A phenylalanine on a loop, next to helices rich in leucine, marks the binding site on Type IV pilus assembly PilZ from Desulfovibrionales. The binder is a 71-residue minibinder with two helices.

Target sequence: MKTQDRKYSRVNTRIKAYMRRTVFDDSLPLFSSTLVGDTDDHAVKNLYGSHLPRELINFLQQMDEKVNMILSLINRETIQADFPLQGEVLEISGAGLKFTSQEDFEEGENMEMVLLLSQVPLRIVGMVGRIHRCEKVQGVPVWAVQYASIRDVDREKIVQFVFQEQREHIRGRKNENEPG

Starting binder: SREPYEALASSLRYRYRRYRRIRREFQRRARRVPPDSRRARLYRALTRLFDALDDLLAAMYRATVRMIRAA

Co-folded model of the target and the binder:
């Protein structure tokens, strides 16, 4: 994706990918960002300052925290069991990504992928992507992937991640390019 | 007043939808692994846990609605 008509911004990154081969490009990904803890819980925050018993509000918050812990532990365990191929994402956008790996791949292969956007707290997204080319960068194969199937909520998480990383990259590039 | 109970009802409904979605995902995972495997037993146990949480949330929601109607 090198043209000026791109629909999704991209960013350089270093995030872990877990993958498995799949025959179908329209499969619903096994993992979604909705299966990990939600950091935005407006329902609990709206209850503080009310006349409701504090013990009730604390109970709901504790329940949410324990649910989030269960999801984190289970997802970490099952990701490695179900997605044995590993790689590192070097560039990511809402439309696709580029990754490196010690494993071999073929152009045209479909991969179900789980990306760890953050390890603490655990933030994951899932998609099915198709490898459409291999690039050699200093002798290392870099695989370019277009998303074939991705949930809207997961794509939104990627777009938010890219926006946050671009802010940091713009700040860093500005400091590098300006004397003083 | 009814306002605190209306906020609580909304909070409980949000959790109910969330926990039902989690349960369905564990049910789906249980079908995708060998049925006699340790993972299948784990996913079925998690499904039962979230069924129980849904029952609790539904009971709390009904009680909250009763408090709203009494106010």
């Amino acid at each position: 994706m090198k043209t000026q008509d791109r629909k999704y911004s991209r960013v350089n990154t270093r995030i872990k990918a877990y993958m498995r081969r799949t025959v179908f490009d329209d499969s619903l990904p096994l993992f979604s960002s909705t299966l990990v803890g939600d950091t935005d819980d407006h329902a609990v925050k709206n209850l503080y300052g009310s006349h409701l018993p504090r013990e009730l509000i604390n109970f709901l918050q504790q329940m949410d925290e324990k649910v989030n812990m269960i999801l984190s532990l289970i997802n970490r365990e099952t990701i490695q069991a179900d997605f044995p191929l590993q790689g590192e994402v070097l560039e990511i956008s809402g439309a696709g990504l580029k990754f490196t790996s010690q494993e071999d791949f073929e152009e045209g292969e479909n991969m179900e992928m789980v990306l760890l956007l953050s390890q603490v707290p655990l933030r994951i997204v899932g998609m099915v992507g198709r490898i459409h080319r291999c690039e050699k960068v200093q002798g290392v194969p870099v695989w370019a992937v277009q998303y074939a199937s991705i949930r809207d909520v997961d794509r939104e998480k990627i777009v938010q991640f890219v926006f946050q990383e671009q802010r940091e990259h713009i700040r860093g590039r500005k400091n590098e390019n300006e004397p003083g | 007043s009814r306002e605190p109970y209306e906020a609580l009802a909304s909070s409980l409904r949000y959790r109910y939808r969330r926990y039902r979605r989690i349960r369905r995902e564990f049910q789906r995972r249980a079908r995708r692994v060998p049925p006699d495997s340790r993972r299948a037993r784990l996913y079925r146990a998690l499904t039962r846990l979230f069924d129980a949480l849904d029952d609790l949330l539904a009971a709390m929601y009904r009680a909250t609605v009763r408090m709203i109607r009494a106010a």

Every structure and outcome here is a computed view of the interface, and none was measured in a lab. Each design is made from and compared with the parent sequence, meaning the best binder so far. Changes are always in the binder, and target residues are marked as such.

What happens on changing Tyr14 to Arg and Arg29 to Trp, both in the first helix?

Prediction: Predicted binding is much weaker. In the parent sequence, Tyr14 grazes target Asp38, Asp40 and Asp41, while Arg29 lies against target Phe31 and hydrogen-bonds to target Asn75. The changed binder cannot be placed reliably, so there are no new contacts to explain the loss.

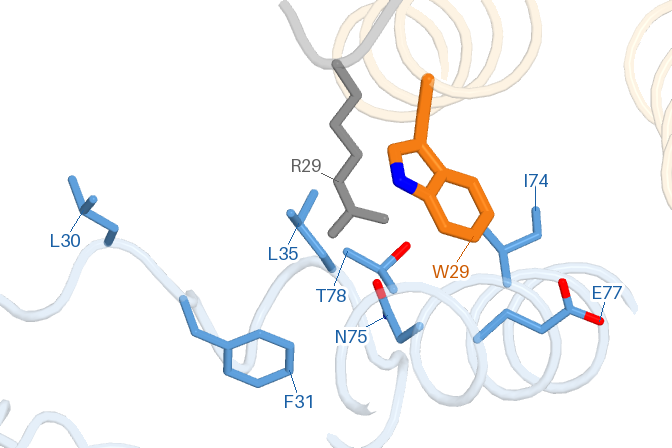
Arg29 to Trp near target Phe31 and Asn75, with the old side chain gray, the new one orange and target residues blue. Dashes in these pictures mark polar contacts in a single prediction; the discussion ignores those that don't recur across predictions.

How does the binder fare with Arg18 to Tyr and Arg32 to Met?

Prediction: Predicted affinity is about the same, and the parent sequence stays. Tyr18 gives up a hydrogen bond to target Asn68 for glancing contacts. Met32 still rests on target Leu30 and removes a positive charge near target Arg20, so a loss and a gain may cancel.

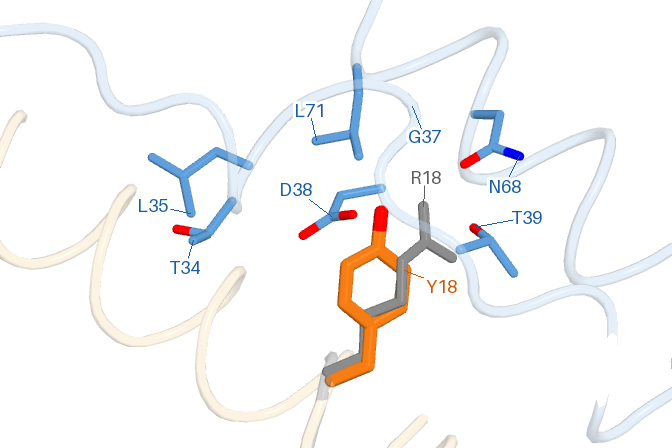
Arg18 to Tyr near target Gly37, Asn68 and Leu71.

What about Arg24 to Asp with Arg29 to Trp?

Prediction: The modelled interface improves, and this design becomes the parent sequence. Trp29 trades the hydrogen bond to target Asn75 for one to the backbone of target Leu30, and nestles among target Leu30, Phe31, Leu35 and Thr78. An indole plausibly suits this patch, offering a broad nonpolar face and a hydrogen-bond donor. Asp24 has no lasting target contact but may ease repulsion within the arginine-rich helix, so neither change earns sole credit.

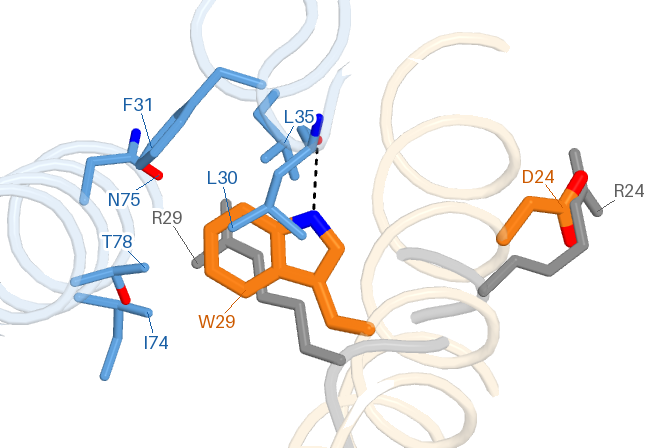
Arg29 to Trp and Arg24 to Asp, with target Leu30, Phe31, Leu35 and Thr78.

What follows from Tyr14 to Arg, Arg21 to Ala, Thr47 to Ile and Asp54 to Leu?

Prediction: Predicted affinity is higher, and all four changes enter the parent sequence. The contacts do not explain why. Position 14 loses its backbone hydrogen bond to target Asp38 and its packing against target Asp41, Ala21 only brushes target Thr34 where arginine packed, and positions 47 and 54 in the second helix do not engage the target. Arg14 and Trp29, which fared badly together in the first design, now coexist, suggesting that the surrounding sequence matters.

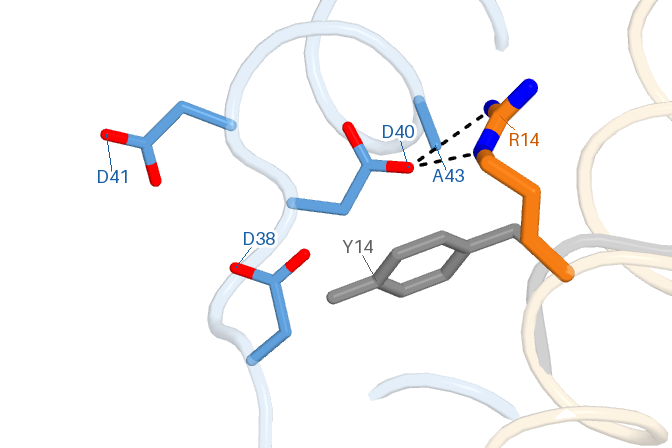
Tyr14 to Arg near target Asp38, Asp40, Asp41 and Ala43.

What is the effect of Ala21 to Arg and Trp29 to Arg?

Prediction: The pair is expected to hurt greatly. Arg29 keeps only the packing against target Leu30, losing the backbone hydrogen bond and the rest of the patch. Arg21 finds no stable partner, so the missing indole is the likelier cause.

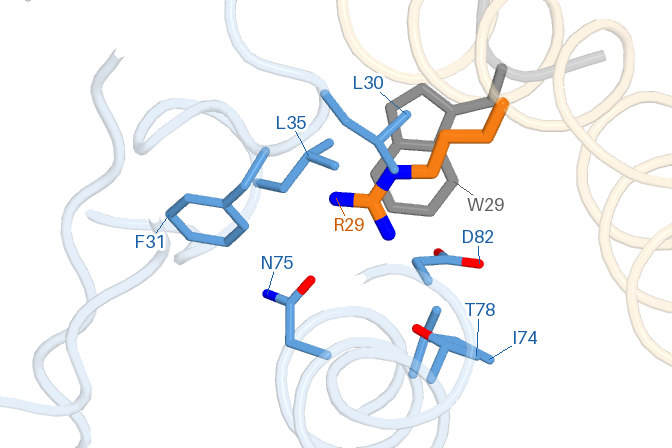
Trp29 to Arg near target Leu30, Phe31 and Leu35.

And Glu6 to Ile with Trp29 to Arg?

Prediction: Predicted binding is again far weaker. Position 6 has no steady target contact with either side chain. Arg29 reaches target Phe31 and Asn75, as in the starting binder, but a flexible, charged side chain apparently cannot replace the ring against target Leu30, Leu35 and Thr78.

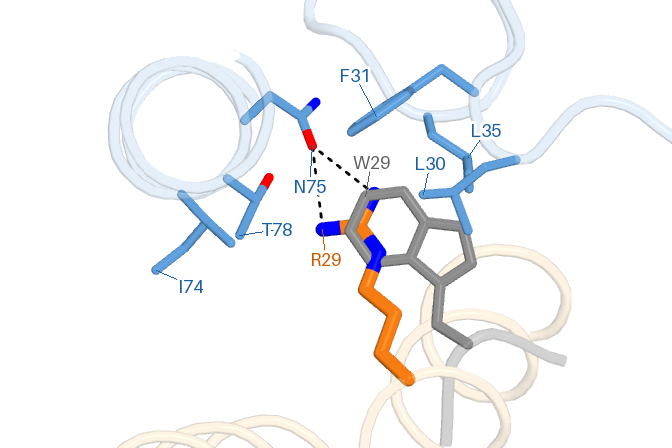
Trp29 to Arg near target Phe31, Asn75 and Thr78.

How do Arg32 to Met and Leu42 to Ser affect the interface?

Prediction: The pair is predicted to be tolerated, with no clear gain, and is not kept. Met32 stays on target Leu30, shedding both a backbone hydrogen bond to target Leu28 and the like charge near target Arg20. In the second helix, Ser42 lets go of target Ile74. Binder Arg28 gains a hydrogen bond to the backbone of target Leu30, which may compensate, although it also nears target Arg151.

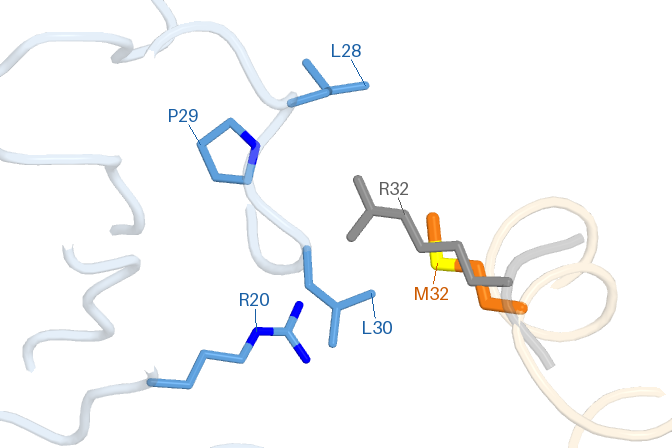
Arg32 to Met near target Arg20, Leu28 and Leu30.

What comes of Arg15 to Gln, Ala21 to Ser, Glu25 to Asp and Tyr43 to Leu?

Prediction: The modelled interface deteriorates sharply. Neutral Gln15 replaces the salt bridge to target Asp64 with a hydrogen bond, and the shorter Asp25 scarcely reaches target Leu35. Ser21 and Leu43 lose faint contacts with target Thr34 and Thr78, respectively. These losses may add up, but none is isolated.

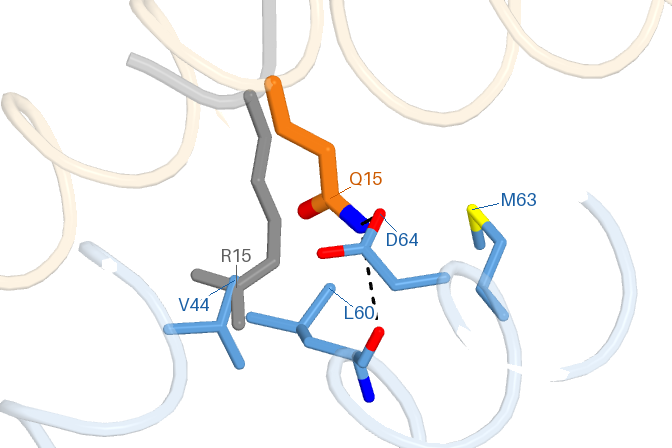
Arg15 to Gln near target Leu60 and Asp64.

What happens with Arg14 to Leu, Arg15 to Met, Tyr19 to His and Leu57 to Phe?

Prediction: Predicted affinity is far lower. Met15 and His19 retain packing against target Leu60 and Val67, respectively, but neither bonds to target Asp64 as its predecessor did. Target Met63 also loses contact with positions 19 and 57, while Leu14 stays peripheral. Removing polar and nonpolar contacts together from the middle of the site is a plausible cause.

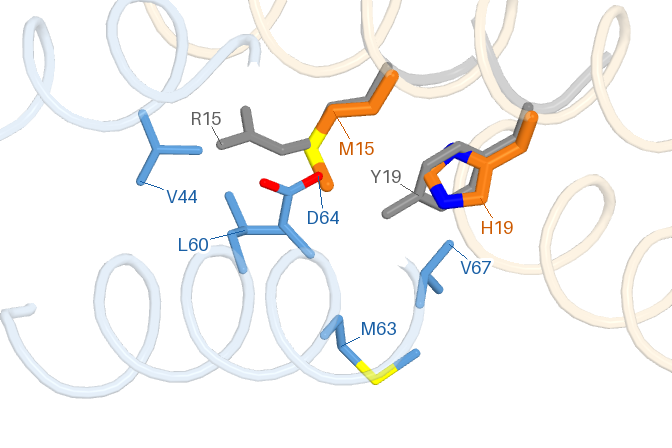
Arg15 to Met and Tyr19 to His near target Leu60, Met63, Asp64 and Val67.

What do Arg14 to Phe and Ala21 to Arg do?

Prediction: They are predicted to be very damaging. Phe14 settles against target Thr39 and Asp40, while Arg21 holds no target contact. Elsewhere, binder Phe26 leaves target Leu71 and binder Met60 leaves target Leu60. A ring on a polar loop may be poor compensation for that hydrophobic packing.

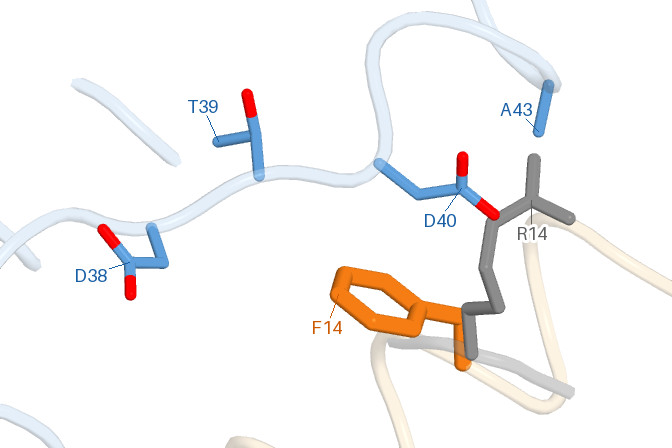
Arg14 to Phe near target Thr39 and Asp40.

How does a design with Ala7 to Asn, Trp29 to Leu, Arg39 to His and Leu57 to Tyr compare?

Prediction: Its predicted binding is much weaker. Leu29 packs only against target Leu30, suggesting that a nonpolar side chain needs size or a donor to stand in for tryptophan. However, His39 also loses the salt bridge to target Asp82, and Tyr57 shifts from target Met63 to target Leu60, so the cause may be shared. Asn7, like alanine, just skims target Leu47.

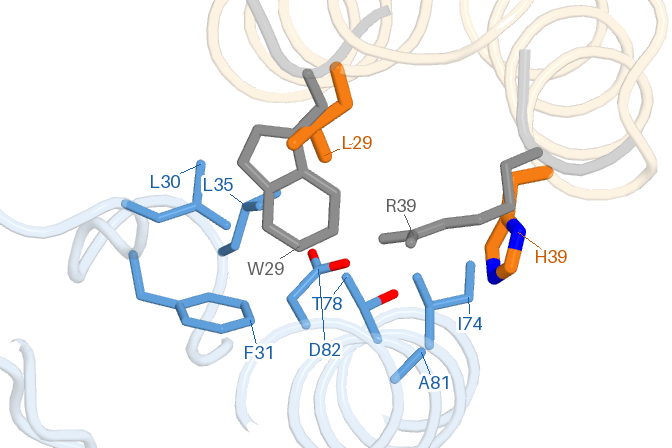
Trp29 to Leu and Arg39 to His near target Leu30, Phe31 and Asp82.

What about Ser1 to Asp, Arg14 to Phe, Trp29 to Arg and Asp51 to Arg?

Prediction: This set is expected to hurt badly. Positions 1, 14 and 51 have little or no target contact before or after. The clearest difference is at position 29, where arginine exchanges the indole's broad fit for contacts with target Phe31 and Asn75.

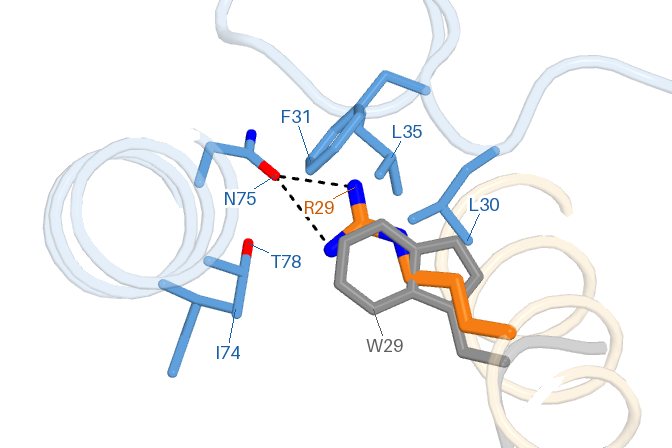
Trp29 to Arg near target Leu30, Phe31 and Asn75.

What results from Arg14 to Tyr and Arg15 to Leu?

Prediction: Predicted affinity is essentially unchanged, and the parent sequence is retained. Tyr14 leans on target Ala43, and Leu15 leaves target Leu60 and Asp64 for target Val44. Binder Arg18 now forms a salt bridge with target Asp64, which may explain why Arg15 can be spared here.

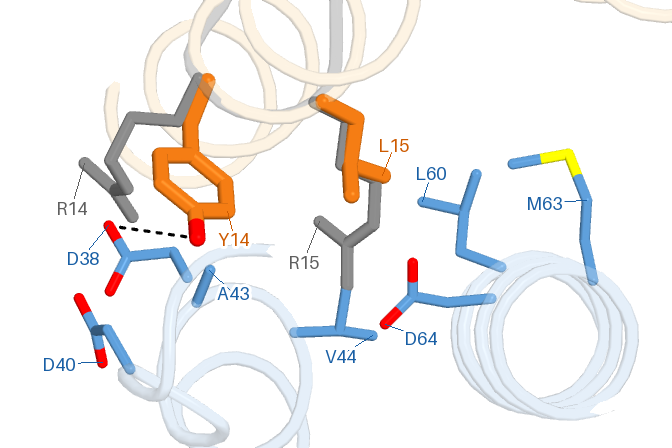
Arg15 to Leu and Arg14 to Tyr near target Ala43, Val44 and Asp64.

How does the binder respond to Arg14 to Tyr, Ala21 to Arg, Glu25 to Asp and Trp29 to Arg?

Prediction: The modelled interface deteriorates greatly. Tyr14 gains packing against target Asp40 and Ala43, and positions 21 and 25 keep their contacts. Arg29 reaches target Leu30, Phe31 and Asn75 but lacks the backbone hydrogen bond and the packing against target Leu35 and Thr78, probably the main cost.

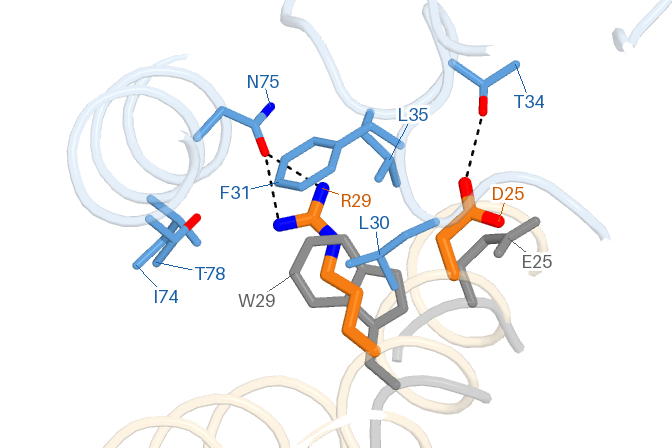
Trp29 to Arg and Glu25 to Asp near target Leu30, Phe31 and Leu35.

What follows from Ser1 to Asp, Asp24 to Arg, Trp29 to Arg and Ala30 to Leu?

Prediction: Predicted binding is far weaker. Asp1, Arg24 and the binder's new Leu30 make no lasting target contact, and Arg29 falls back on target Phe31 and Asn75. This undoes both changes of the third design, supporting their joint value without separating them.

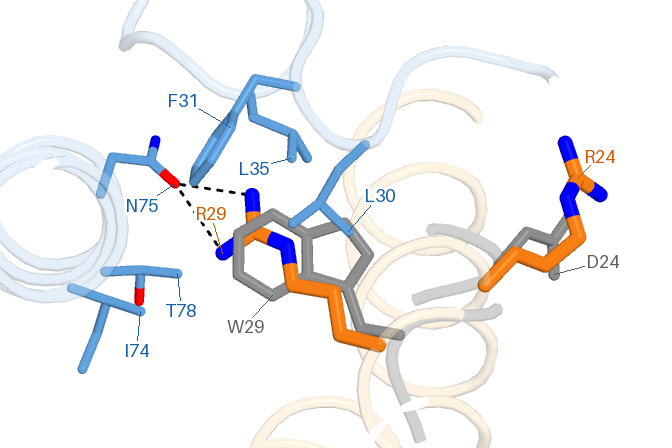
Trp29 to Arg and Asp24 to Arg, with target Phe31 and Asn75.

What is the effect of Glu25 to Ala, Arg32 to Ala, Leu57 to Tyr and Met60 to Leu?

Prediction: Predicted affinity is lower. Ala25 still meets target Leu35, but Ala32 loses hold of target Leu28 and Leu30. In the second helix, Tyr57 spreads over target Phe59, Leu60 and Met63, while leucine at binder position 60 drops methionine's contact with target Leu60. The larger ring apparently does not offset the lost reach at positions 32 and 60.

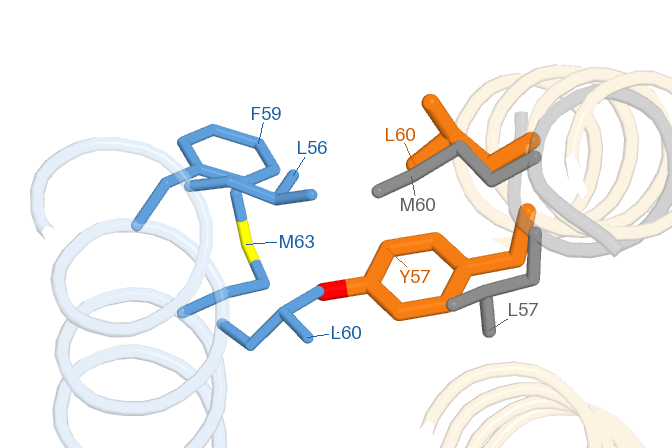
Leu57 to Tyr and Met60 to Leu near target Phe59, Leu60 and Met63.

What comes of Tyr5 to Leu, Ala7 to Ser, Arg14 to His and Arg15 to Lys?

Prediction: The changes are predicted to be tolerated, roughly matching the parent sequence without replacing it. Lys15 preserves the positive charge, forming salt bridges with target Asp41 and Asp64. Leu5 loosens against target Leu52, while Ser7 meets target Leu47 and His14 meets target Asp41, seemingly an even exchange.

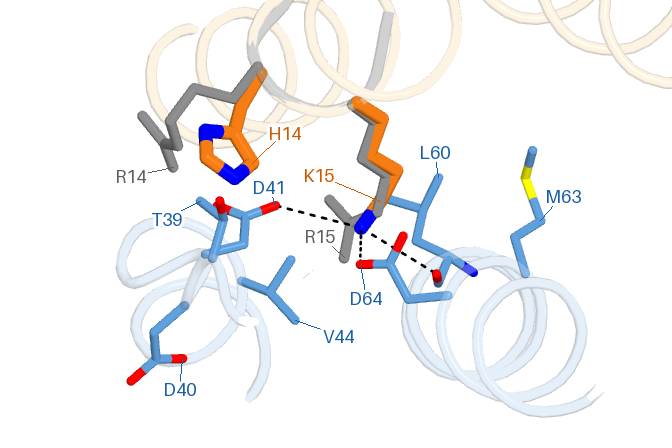
Arg15 to Lys and Arg14 to His near target Asp41, Leu60 and Asp64.

What happens with Arg14 to Phe, Glu25 to Asp, Trp29 to Arg and Leu42 to Met?

Prediction: Predicted affinity is much lower. Phe14 lies along target Thr39, Asp40 and Asp41, and Asp25 and Met42 keep their predecessors' partners. Arg29 hydrogen-bonds to target Asn75 and Thr78 but abandons target Leu30 and Leu35, and nearby binder Phe26 loses target Leu71 and Ile74. The new polar contacts seem unable to repay that packing.

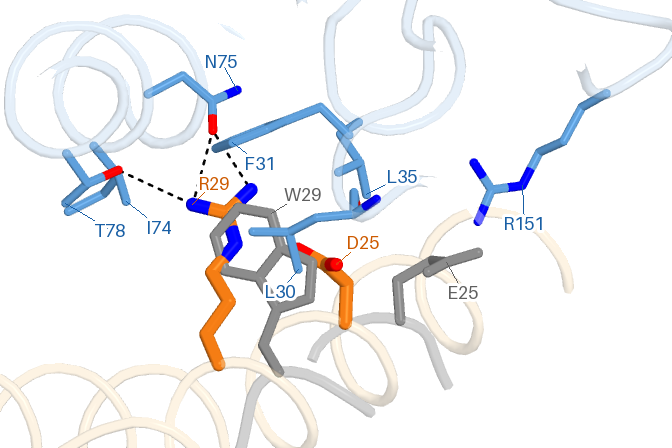
Trp29 to Arg and Glu25 to Asp near target Leu35, Asn75 and Thr78.

The fourth design is the best overall, with a confidently modelled interface and much stronger predicted binding than the starting binder. It carries Tyr14 to Arg, Arg21 to Ala, Arg24 to Asp, Arg29 to Trp, Thr47 to Ile and Asp54 to Leu.

Best binder: SREPYEALASSLRRRYRRYRAIRDEFQRWARRVPPDSRRARLYRALIRLFDALLDLLAAMYRATVRMIRAA

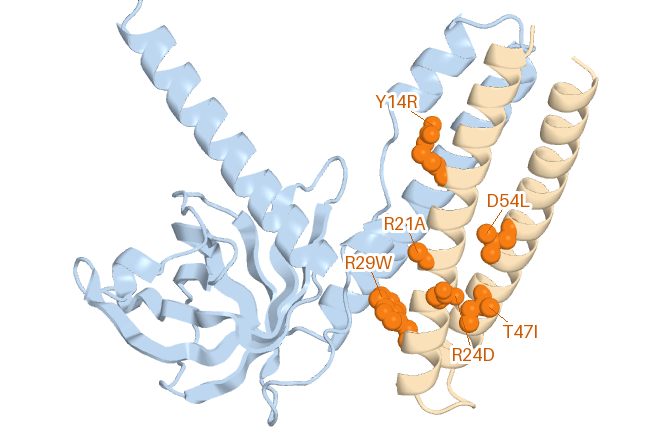
The whole final complex, with the target pale blue, the binder pale orange and side chains that differ from the start as orange spheres.

The predictions favor tryptophan at binder position 29, covering target Leu30, Phe31, Leu35 and Thr78 while bonding to the loop backbone. Every design that replaces it with arginine or leucine fares far worse, though always alongside other changes. Nonpolar packing carries much of the remaining modelled interface: binder Pro4, Tyr5 and Leu8 near target Leu52; binder Tyr19, Phe50, Leu53 and Leu57 around target Met63 and Val67; and binder Ile22, Phe26 and Leu46 around target Leu71 and Ile74.

The predictions also appear to favor a positive partner for target Asp64, from arginine or lysine at binder position 15 or from binder Arg18. The best design additionally pairs its Arg39 with target Asp82, while binder positions 32 and 42 accept methionine and serine. Besides losing Trp29, the binder choices to avoid are Phe14, Arg21, Asp25 and an aromatic ring at position 57, each of which accompanies weaker predicted binding whenever introduced, although none is tested alone.